# Side-chain choices in a minibinder against a ribbon-helix-helix protein

The target is a ribbon-helix-helix domain-containing protein from Alphaproteobacteria, and the sequence used here may be just one domain of it. The modelled site is a largely hydrophobic helical surface, bordered by arginines and by a loop leading toward the C-terminus.

Target sequence: MPANAPAVVPPGRNGGGSTVIKRSVRIAGHPTSVSLEDVFWDALRSIAATRSLSINAMVSEIDSARSHTAGGNLSSAVRVYILEWFRCRAVVPPPSPDAPAS

Starting binder, 81 residues: SPEAEAEFHRQKDKALANIFRAIKKFRRDVASGKVSGNEGHEQIRRSFERILAEAPPDVGADLQGTVDSFLESLKEQIAAQ

Backbone model:
């Protein structure tokens, strides 16, 4: 073995917000597992509340909107949806309170 | 191959989580007044650049458009305020 090796590359994710949580959701009557970090579950709940939808309904919508080819990662599709939601919806907070007057 | 696809998606999910954490930090820092919108935009741009550079090249290329669109949208939003 070459001398340059190799610390074993580490553990997956440790620390706050990096823990993946697996939950079952029902899509078209079939239970499906979705694995997301807490920050994404929180965001998904917030978006669902804004849209007056259940989490199951939102995940079903995301699943339907993506490619019908199996093999896509539904959890990754959910993450991308959440990023696009925030891209489109006033990601920048209100201006600094220091000089609002304009 | 299936193994390569699984690894690509694992690395993509890792990069997406880091990107989202950077977005949340940006929102918090600008909302609290810690940085201006323009300062925050530069800081998140650098964070996205670092995240994509640390990811495998195929993952970085795949996410480049997403990151670029996000940064342009932020720039437009800041300019509109």
């Amino acid at each position: 073995m070459p001398a340059n090796a190799p610390a074993v590359v580490p553990p997956g994710r440790n620390g706050g917000g990096s823990t993946v949580i697996k939950r079952s959701v029902r899509i078209a009557g079939h239970p499906t597992s979705v694995s997301l970090e807490d920050v994404f579950w929180d965001a998904l709940r917030s978006i669902a509340a804004t849209r007056s939808l259940s989490i199951n309904a939102m995940v079903s919508e995301i699943d339907s909107a993506r490619s019908h080819t199996a093999g896509g990662n539904l959890s990754s599709a959910v993450r991308v949806y959440i990023l696009e939601w925030f891209r489109c919806r006033a990601v920048v907070p209100p201006p600094s309170p220091d000089a609002p007057a304009s | 191959s299936p193994e390569a696809e699984a690894e690509f998606h694992r690395q993509k999910d890792k990069a997406l989580a880091n990107i989202f954490r950077a977005i949340k930090k940006f929102r918090r820092d600008v909302a609290s007044g810690k940085v201006s919108g323009n300062e925050g935009h530069e800081q998140i741009r650098r964070s996205f650049e670092r995240i994509l550079a640390e990811a495998p090249p195929d993952v970085g290329a795949d996410l480049q458009g997403t990151v670029d669109s996000f940064l342009e949208s932020l720039k437009e939003q800041i300019a509109a305020q």

All structures and binding outcomes here are computational estimates, and none has been measured.

In the starting model, the binder's first helix lies across target V39, F40, A43 and the stretch from S76 to F86. Its third helix meets target F86, R87 and the loop residues A90 and V91. Mutations always refer to the binder, and each variant is built on the running best, initially this starting design.

## 1. Q77M

Q77M is computed to be unfavorable. On the binder's third helix, Q77 hydrogen-bonds to the backbone of target R87 and rests against target A90. Methionine has a similar length but no amide, so losing that bond is a plausible cause. The variant has no reliable docked structure to check this against.

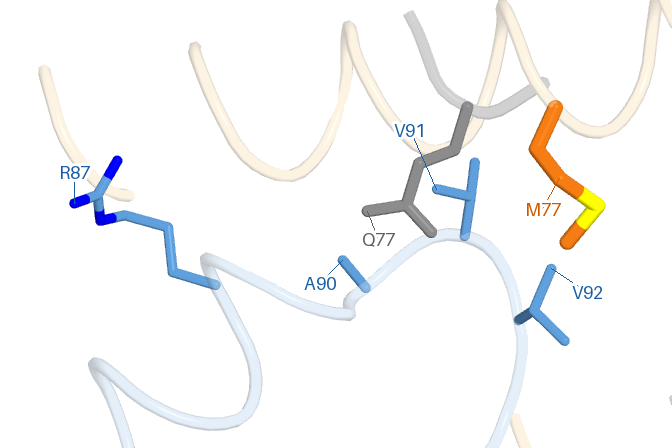
Q77M, with the old side chain in gray, the new one in orange, and target R87, A90, V91 and V92 in blue. Here and below, any dashes link polar atoms that lie close in one sampled model; a bond that most other predictions lack is treated as absent in the text.

## 2. Q77Y

With Q77Y, predicted affinity is lower than for the starting design. Tyrosine can hydrogen-bond, but its hydroxyl sits beyond a rigid ring and probably cannot meet the target backbone where glutamine does. The binder's placement becomes too uncertain to describe new contacts.

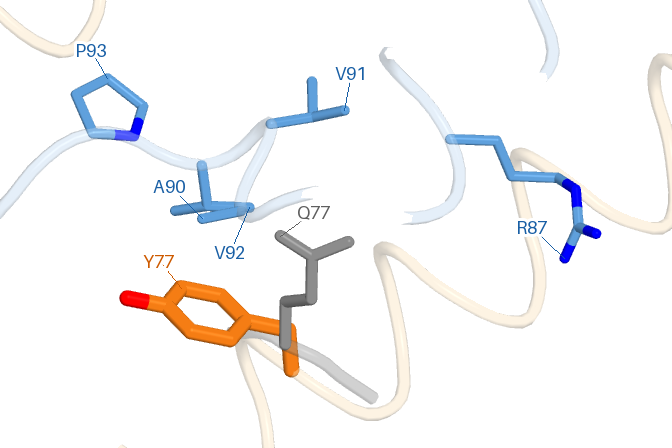
Q77Y overlaid on the earlier pose, beside target R87, A90, V91 and P93.

## 3. F70V + I78L

The pair F70V + I78L is computed to be unfavorable. Binder F70 lies against target F86 and R87, while I78, also on the third helix, has no consistent partner on the target. Valine may be too short to cover the same surface as the ring. However, no dependable complex emerges, and the two mutations cannot be judged separately.

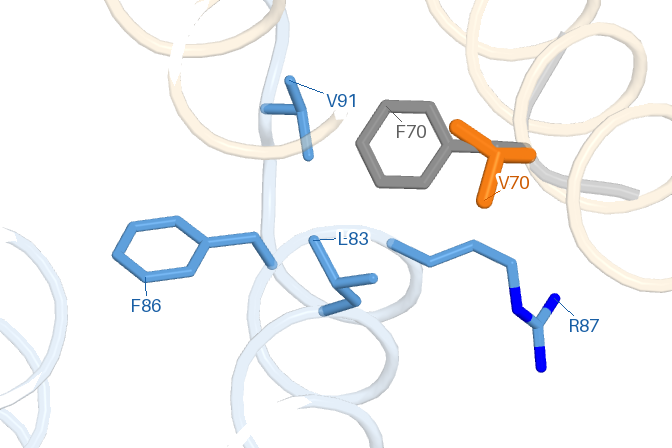
F70V overlaid on the earlier pose, with target L83, F86, R87 and V91.

## 4. Q77L

Q77L lowers predicted affinity. Leucine might suit the nonpolar surface of target A90, but its side chain has nothing to offer the backbone of target R87. That explanation remains an inference, since the model does not settle on a binding position.

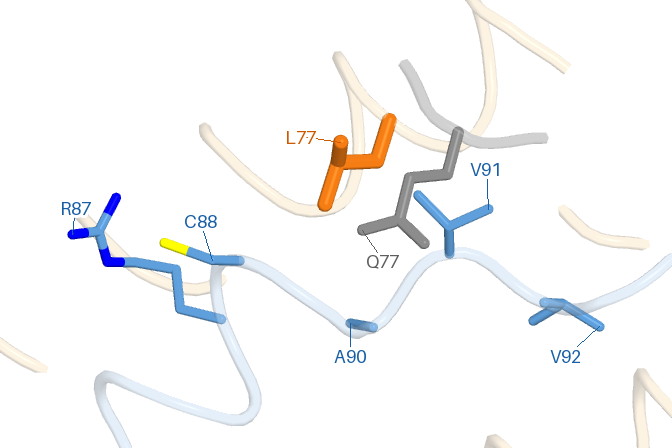
Q77L near target R87, C88, A90 and V91.

## 5. Q77F

Q77F is also computed to be unfavorable. Phenylalanine replaces the hydrogen-bonding amide with a bulky ring, and the binder again cannot be placed with confidence. Flexible, branched and aromatic replacements have all fallen short, suggesting that hydrophobic bulk is no substitute for glutamine's polar tip.

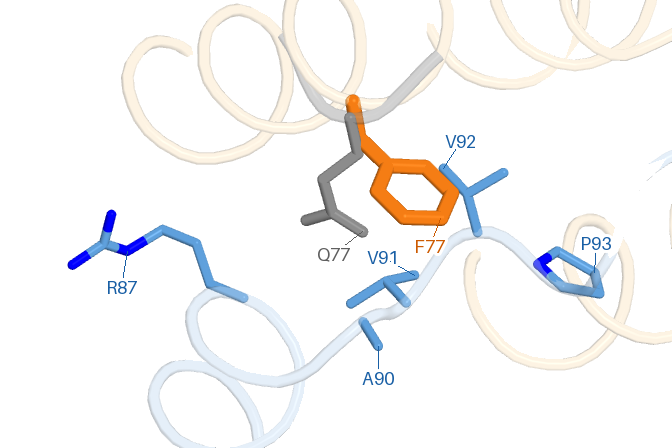
Q77F overlaid on the earlier pose, next to target R87, A90, V91 and V92.

## 6. D13Y + A17E

Predicted affinity is lower for D13Y + A17E, both on the first helix. Binder D13 forms a salt bridge with target R79 and a hydrogen bond with target S76, while binder A17 only grazes target E37 and F40. Tyrosine could crowd the first site, and glutamate could be repelled by target E37. Without a trustworthy structure of the variant, either or both may be responsible.

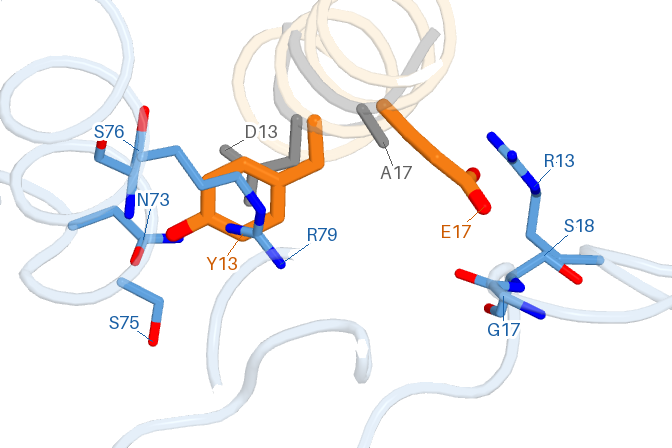
D13Y + A17E overlaid on the earlier pose, with target G17, S18, S76 and R79.

## 7. R27N

R27N is computed to be unfavorable, so the starting design remains the running best. From the first helix, binder R27 leans on target F86 and hydrogen-bonds to the backbone of target A90 and V91. Asparagine is polar but probably too short to span that distance. Its own contacts cannot be assigned reliably.

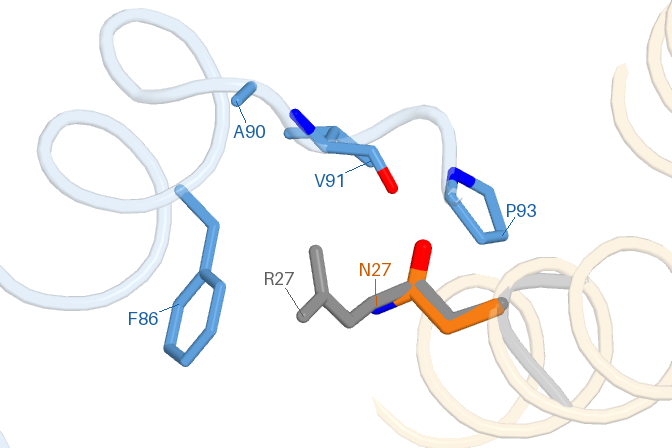
R27N overlaid on the earlier pose, facing target F86, A90, V91 and P93.

## 8. F20L

With F20L, predicted affinity is much higher. Binder position 20 points from the first helix into a hydrophobic patch, where phenylalanine contacts target V39, F40, A43, I82, L83 and F86. Leucine keeps all of these except A43. Elsewhere, binder I23 now reaches target F86, and binder R27 reaches target V92.

A reasonable inference is that the ring is too bulky for this patch, and that leucine fills it while letting the neighboring part of the helix sit more snugly. F20L is carried forward as the running best.

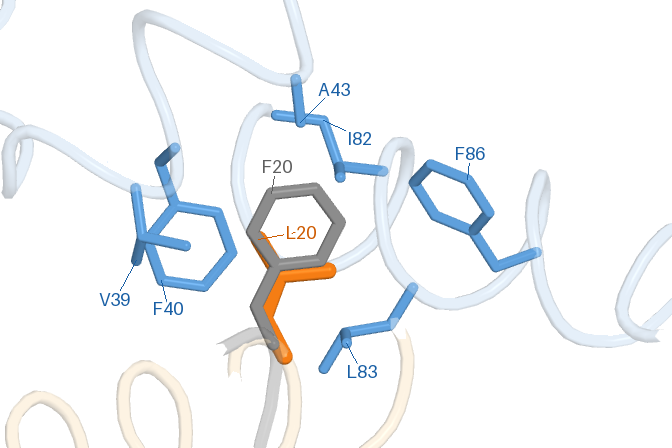
F20L among target V39, F40, A43, I82, L83 and F86.

## 9. Q77L

On the F20L background, Q77L is computed to be strongly unfavorable. In the running best, binder Q77 hydrogen-bonds to the backbone of target R87, A90 and V91. Leucine makes only a nonpolar contact with target A90, and binder S73 also loses its bond to the target R87 backbone.

Loops often leave backbone groups without internal partners. Glutamine can both donate and accept hydrogen bonds, which may let it hold this loop against the third helix.

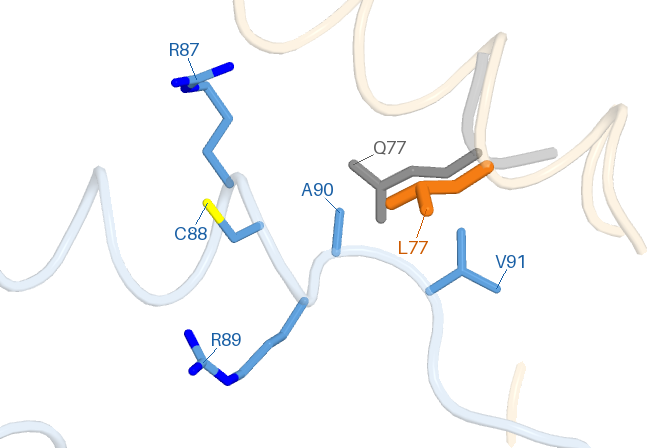
Q77L alongside target R87, C88, R89, A90 and V91.

## 10. L20Y + Q77L

Combining L20Y + Q77L gives much lower predicted affinity. It returns a ring to the hydrophobic patch occupied by binder L20 and removes the amide that bonds to the target loop. No convincing docked arrangement remains. Because Q77L alone already carries a large penalty, this variant says little about tyrosine itself.

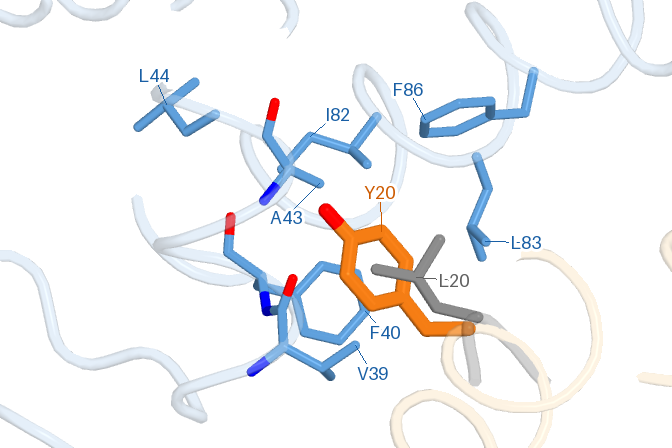
L20Y overlaid on the earlier pose, amid target V39, F40, I82, L83 and F86.

## 11. L20M + R27M

L20M + R27M leaves predicted affinity about the same and is not carried forward. Binder M20 keeps leucine's partners except target I82. Binder M27 stays against target F86 and touches A90 in place of V92, but lacks arginine's bond, which in the running best goes to the target R89 backbone. Binder Q77 adds a contact with target C88.

A long, flexible side chain seems tolerable at both positions, although a gain at one could mask a loss at the other.

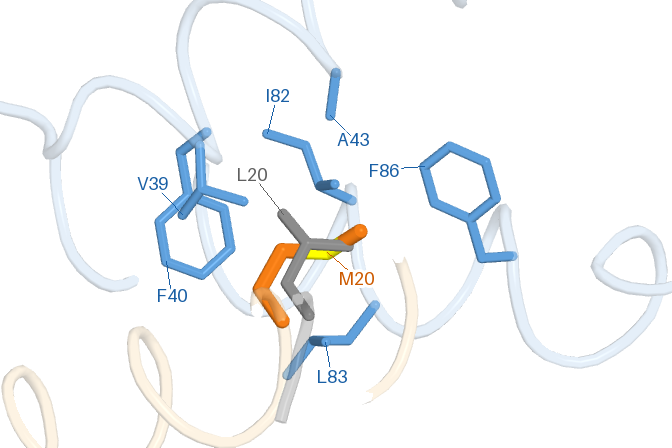
L20M surrounded by target V39, F40, I82, L83 and F86.

## 12. D13N

D13N is computed to be favorable. Binder D13 rests against target R79 and forms a salt bridge with it, whereas asparagine keeps the contact without the charge pairing. The contacts alone do not explain the gain. One possibility is that a neutral amide costs less to partly shield from water than a carboxylate of the same size. The running best now carries D13N + F20L.

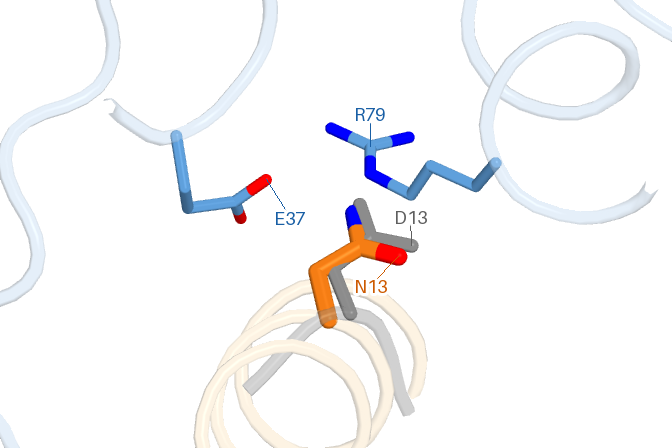
D13N with target E37 and R79.

## 13. E76A

Predicted affinity is essentially unchanged by E76A, and the mutation is not kept. Neither glutamate nor alanine makes a persistent target contact from this third-helix position. Consecutive helical residues point about 100 degrees apart, which may explain why it tolerates change right next to the sensitive binder Q77.

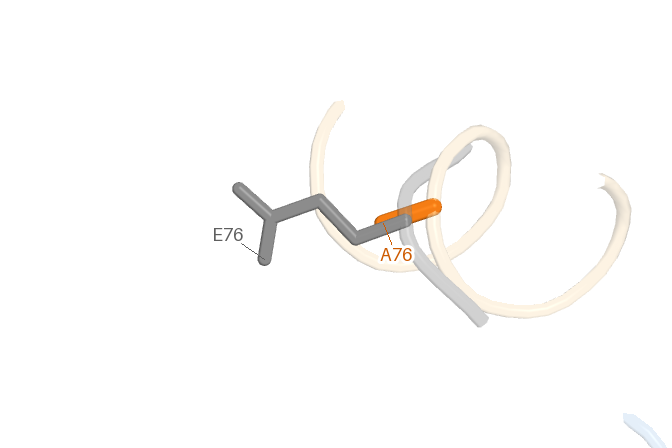
E76A, with no target residue near enough to be drawn.

## 14. R21H + R27I

R21H + R27I is computed to be highly unfavorable. Binder R21 hydrogen-bonds to target S18 and lies against target V39, while histidine merely brushes V39. Binder I27 contacts target F86 and A90 but gives up the bond to the R89 backbone.

New contacts appear from binder A17, V30 and L74 to target F40, V92 and A90, respectively, yet they do not compensate. Losing the reach and polar ends of the arginines may be the cause, though the share of each is unknown.

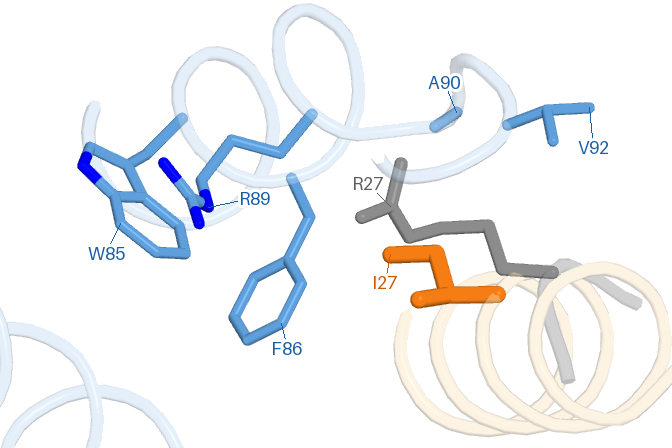
R27I near target W85, F86, R89, A90 and V92.

## 15. L20Y

On its own, L20Y makes predicted affinity much lower. Tyrosine touches all of leucine's partners plus target A43, just as phenylalanine does. Binder I19 gains target L83 and binder R27 gains target A90, but binder L16 loses target F40.

Both aromatic residues thus reach more of the patch than leucine and still fare far worse. The ring probably disturbs how the helix sits, and tyrosine may pay an extra price for bringing a hydroxyl into nonpolar surroundings.

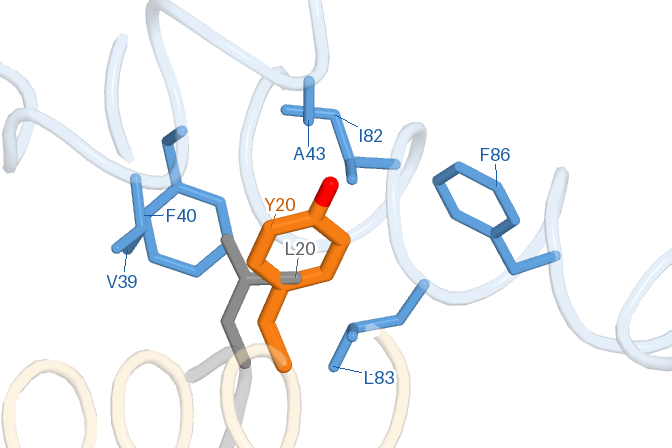
L20Y against target V39, F40, A43, I82, L83 and F86.

## 16. K14R + R27E

For K14R + R27E, predicted affinity is lower. Binder position 14 is peripheral, with lysine skimming target G16 and E37, and arginine only E37. The larger structural change is at binder position 27, where glutamate loses the bond to the target R89 backbone and has only glancing contact with F86 and the loop. Binder L74 picks up target A90.

Glutamate is shorter than arginine and cannot donate a hydrogen bond to a backbone carbonyl. That makes R27E the likelier cause, although it is not tested alone.

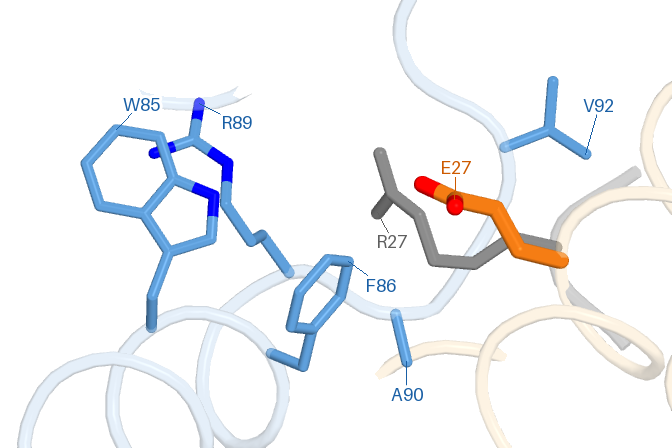
R27E beside target W85, F86, R89, A90 and V92.

## 17. K24M

K24M is computed to be roughly neutral, leaving the running best as it is. On the first helix, binder K24 makes only marginal contact with target V39, D42 and A43. Methionine settles against target F86, and binder R27 gains target A90. A nonpolar side chain seems to fit here, but these added contacts bring no clear predicted benefit.

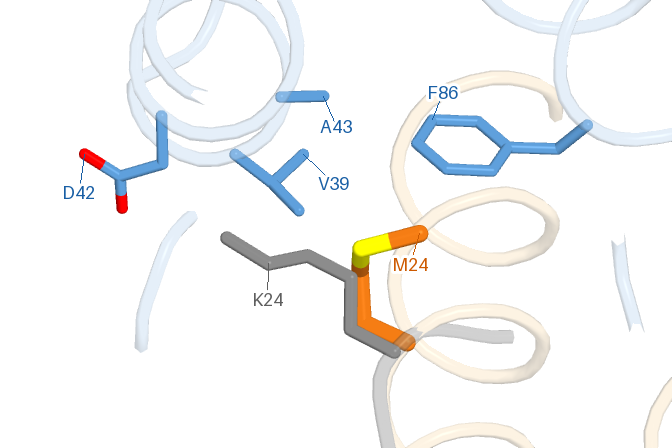
K24M with target V39, D42, A43 and F86.

## 18. R27F + S73D

Predicted affinity is far lower with R27F + S73D. Binder F27 touches target A90 but loses arginine's contacts with F86 and V92 and its bond to the R89 backbone. On the third helix, binder D73 trades serine's bond to the target R87 backbone for a salt bridge with that residue's side chain.

Nearby, binder A31 loses target V92, binder F70 loses target A90, and binder Q77 no longer bonds to the target A90 backbone. Together the mutations appear to loosen the hold on the loop more than a new charge pair can repay.

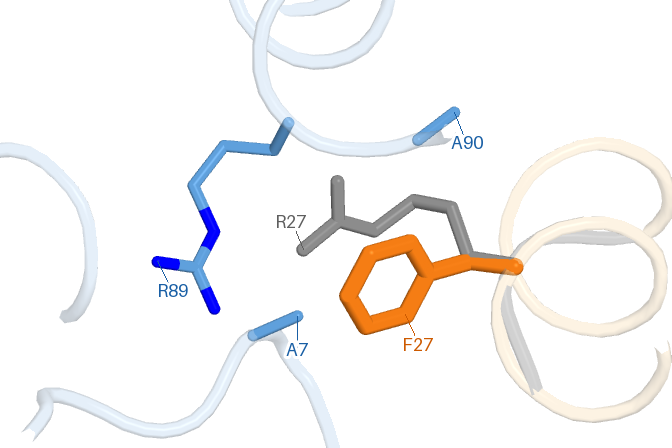
R27F with target A7, R89 and A90, the earlier binder overlaid on the new pose.

## 19. K24L + F26L

K24L + F26L is computed to be favorable and becomes the running best. Binder L24 rests on target F86 in place of lysine's marginal contacts, while L26 largely withdraws from target A90, which F26 had touched. Binder R27, L74 and Q77 all gain contact with target A90. In exchange, binder R27 and A31 lose target V92, and binder Q81 loses target V91.

The smaller residue at position 26 may let the target loop settle differently between the binder's helices. Since K24M also reaches target F86 with no clear benefit, that contact alone seems an incomplete explanation. Neither mutation is tested singly, so the gain belongs to the pair.

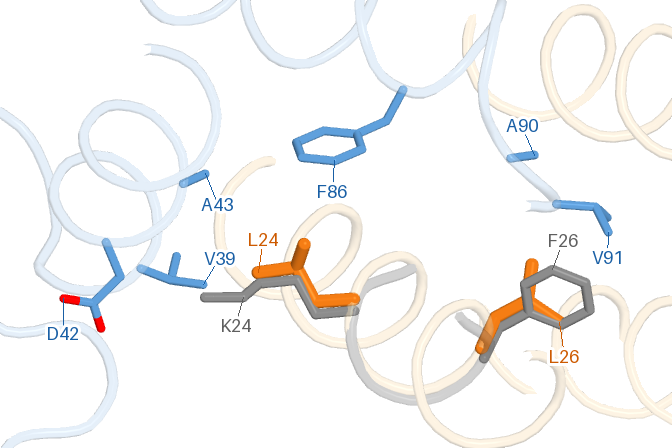
K24L + F26L near target V39, D42, F86, A90 and V91.

## The overall best design

The best design carries D13N + F20L + K24L + F26L. Its predicted affinity is much higher than that of the start, and its interface is modelled with confidence.

Final sequence: SPEAEAEFHRQKNKALANILRAILKLRRDVASGKVSGNEGHEQIRRSFERILAEAPPDVGADLQGTVDSFLESLKEQIAAQ

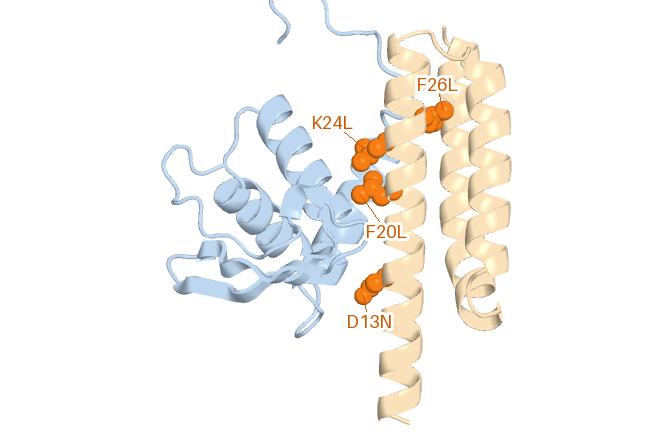
The whole final complex, with the target in pale blue, the binder in pale orange, and side chains that differ from the start as orange spheres.

## What this target wants from a binder

On the hydrophobic patch formed by target V39, F40, I82, L83 and F86, the predictions favor medium-sized aliphatic side chains. Leucine at binder position 20 is central, supported by L16, I23 and L24, the last favored together with L26. Methionine at position 20 appears tolerable in the one pairing tried, while phenylalanine and tyrosine are best avoided.

Along target R87 to V91, the predictions favor hydrogen bonds to the backbone. Binder Q77 is the clearest case, since every hydrophobic or aromatic replacement tried lowers predicted affinity. Binder position 27 seems to need length and flexibility, with arginine the safest choice and methionine a possible alternative. Keeping binder R21, F70 and S73 also looks prudent, though that evidence comes from paired mutations.

Beside target R79, the predictions prefer neutral asparagine to aspartate at binder position 13. An extra salt bridge or a wider set of contacts does not reliably raise predicted affinity on this surface, so avoid pursuing either at the expense of the central leucine's fit or the bonds to the loop.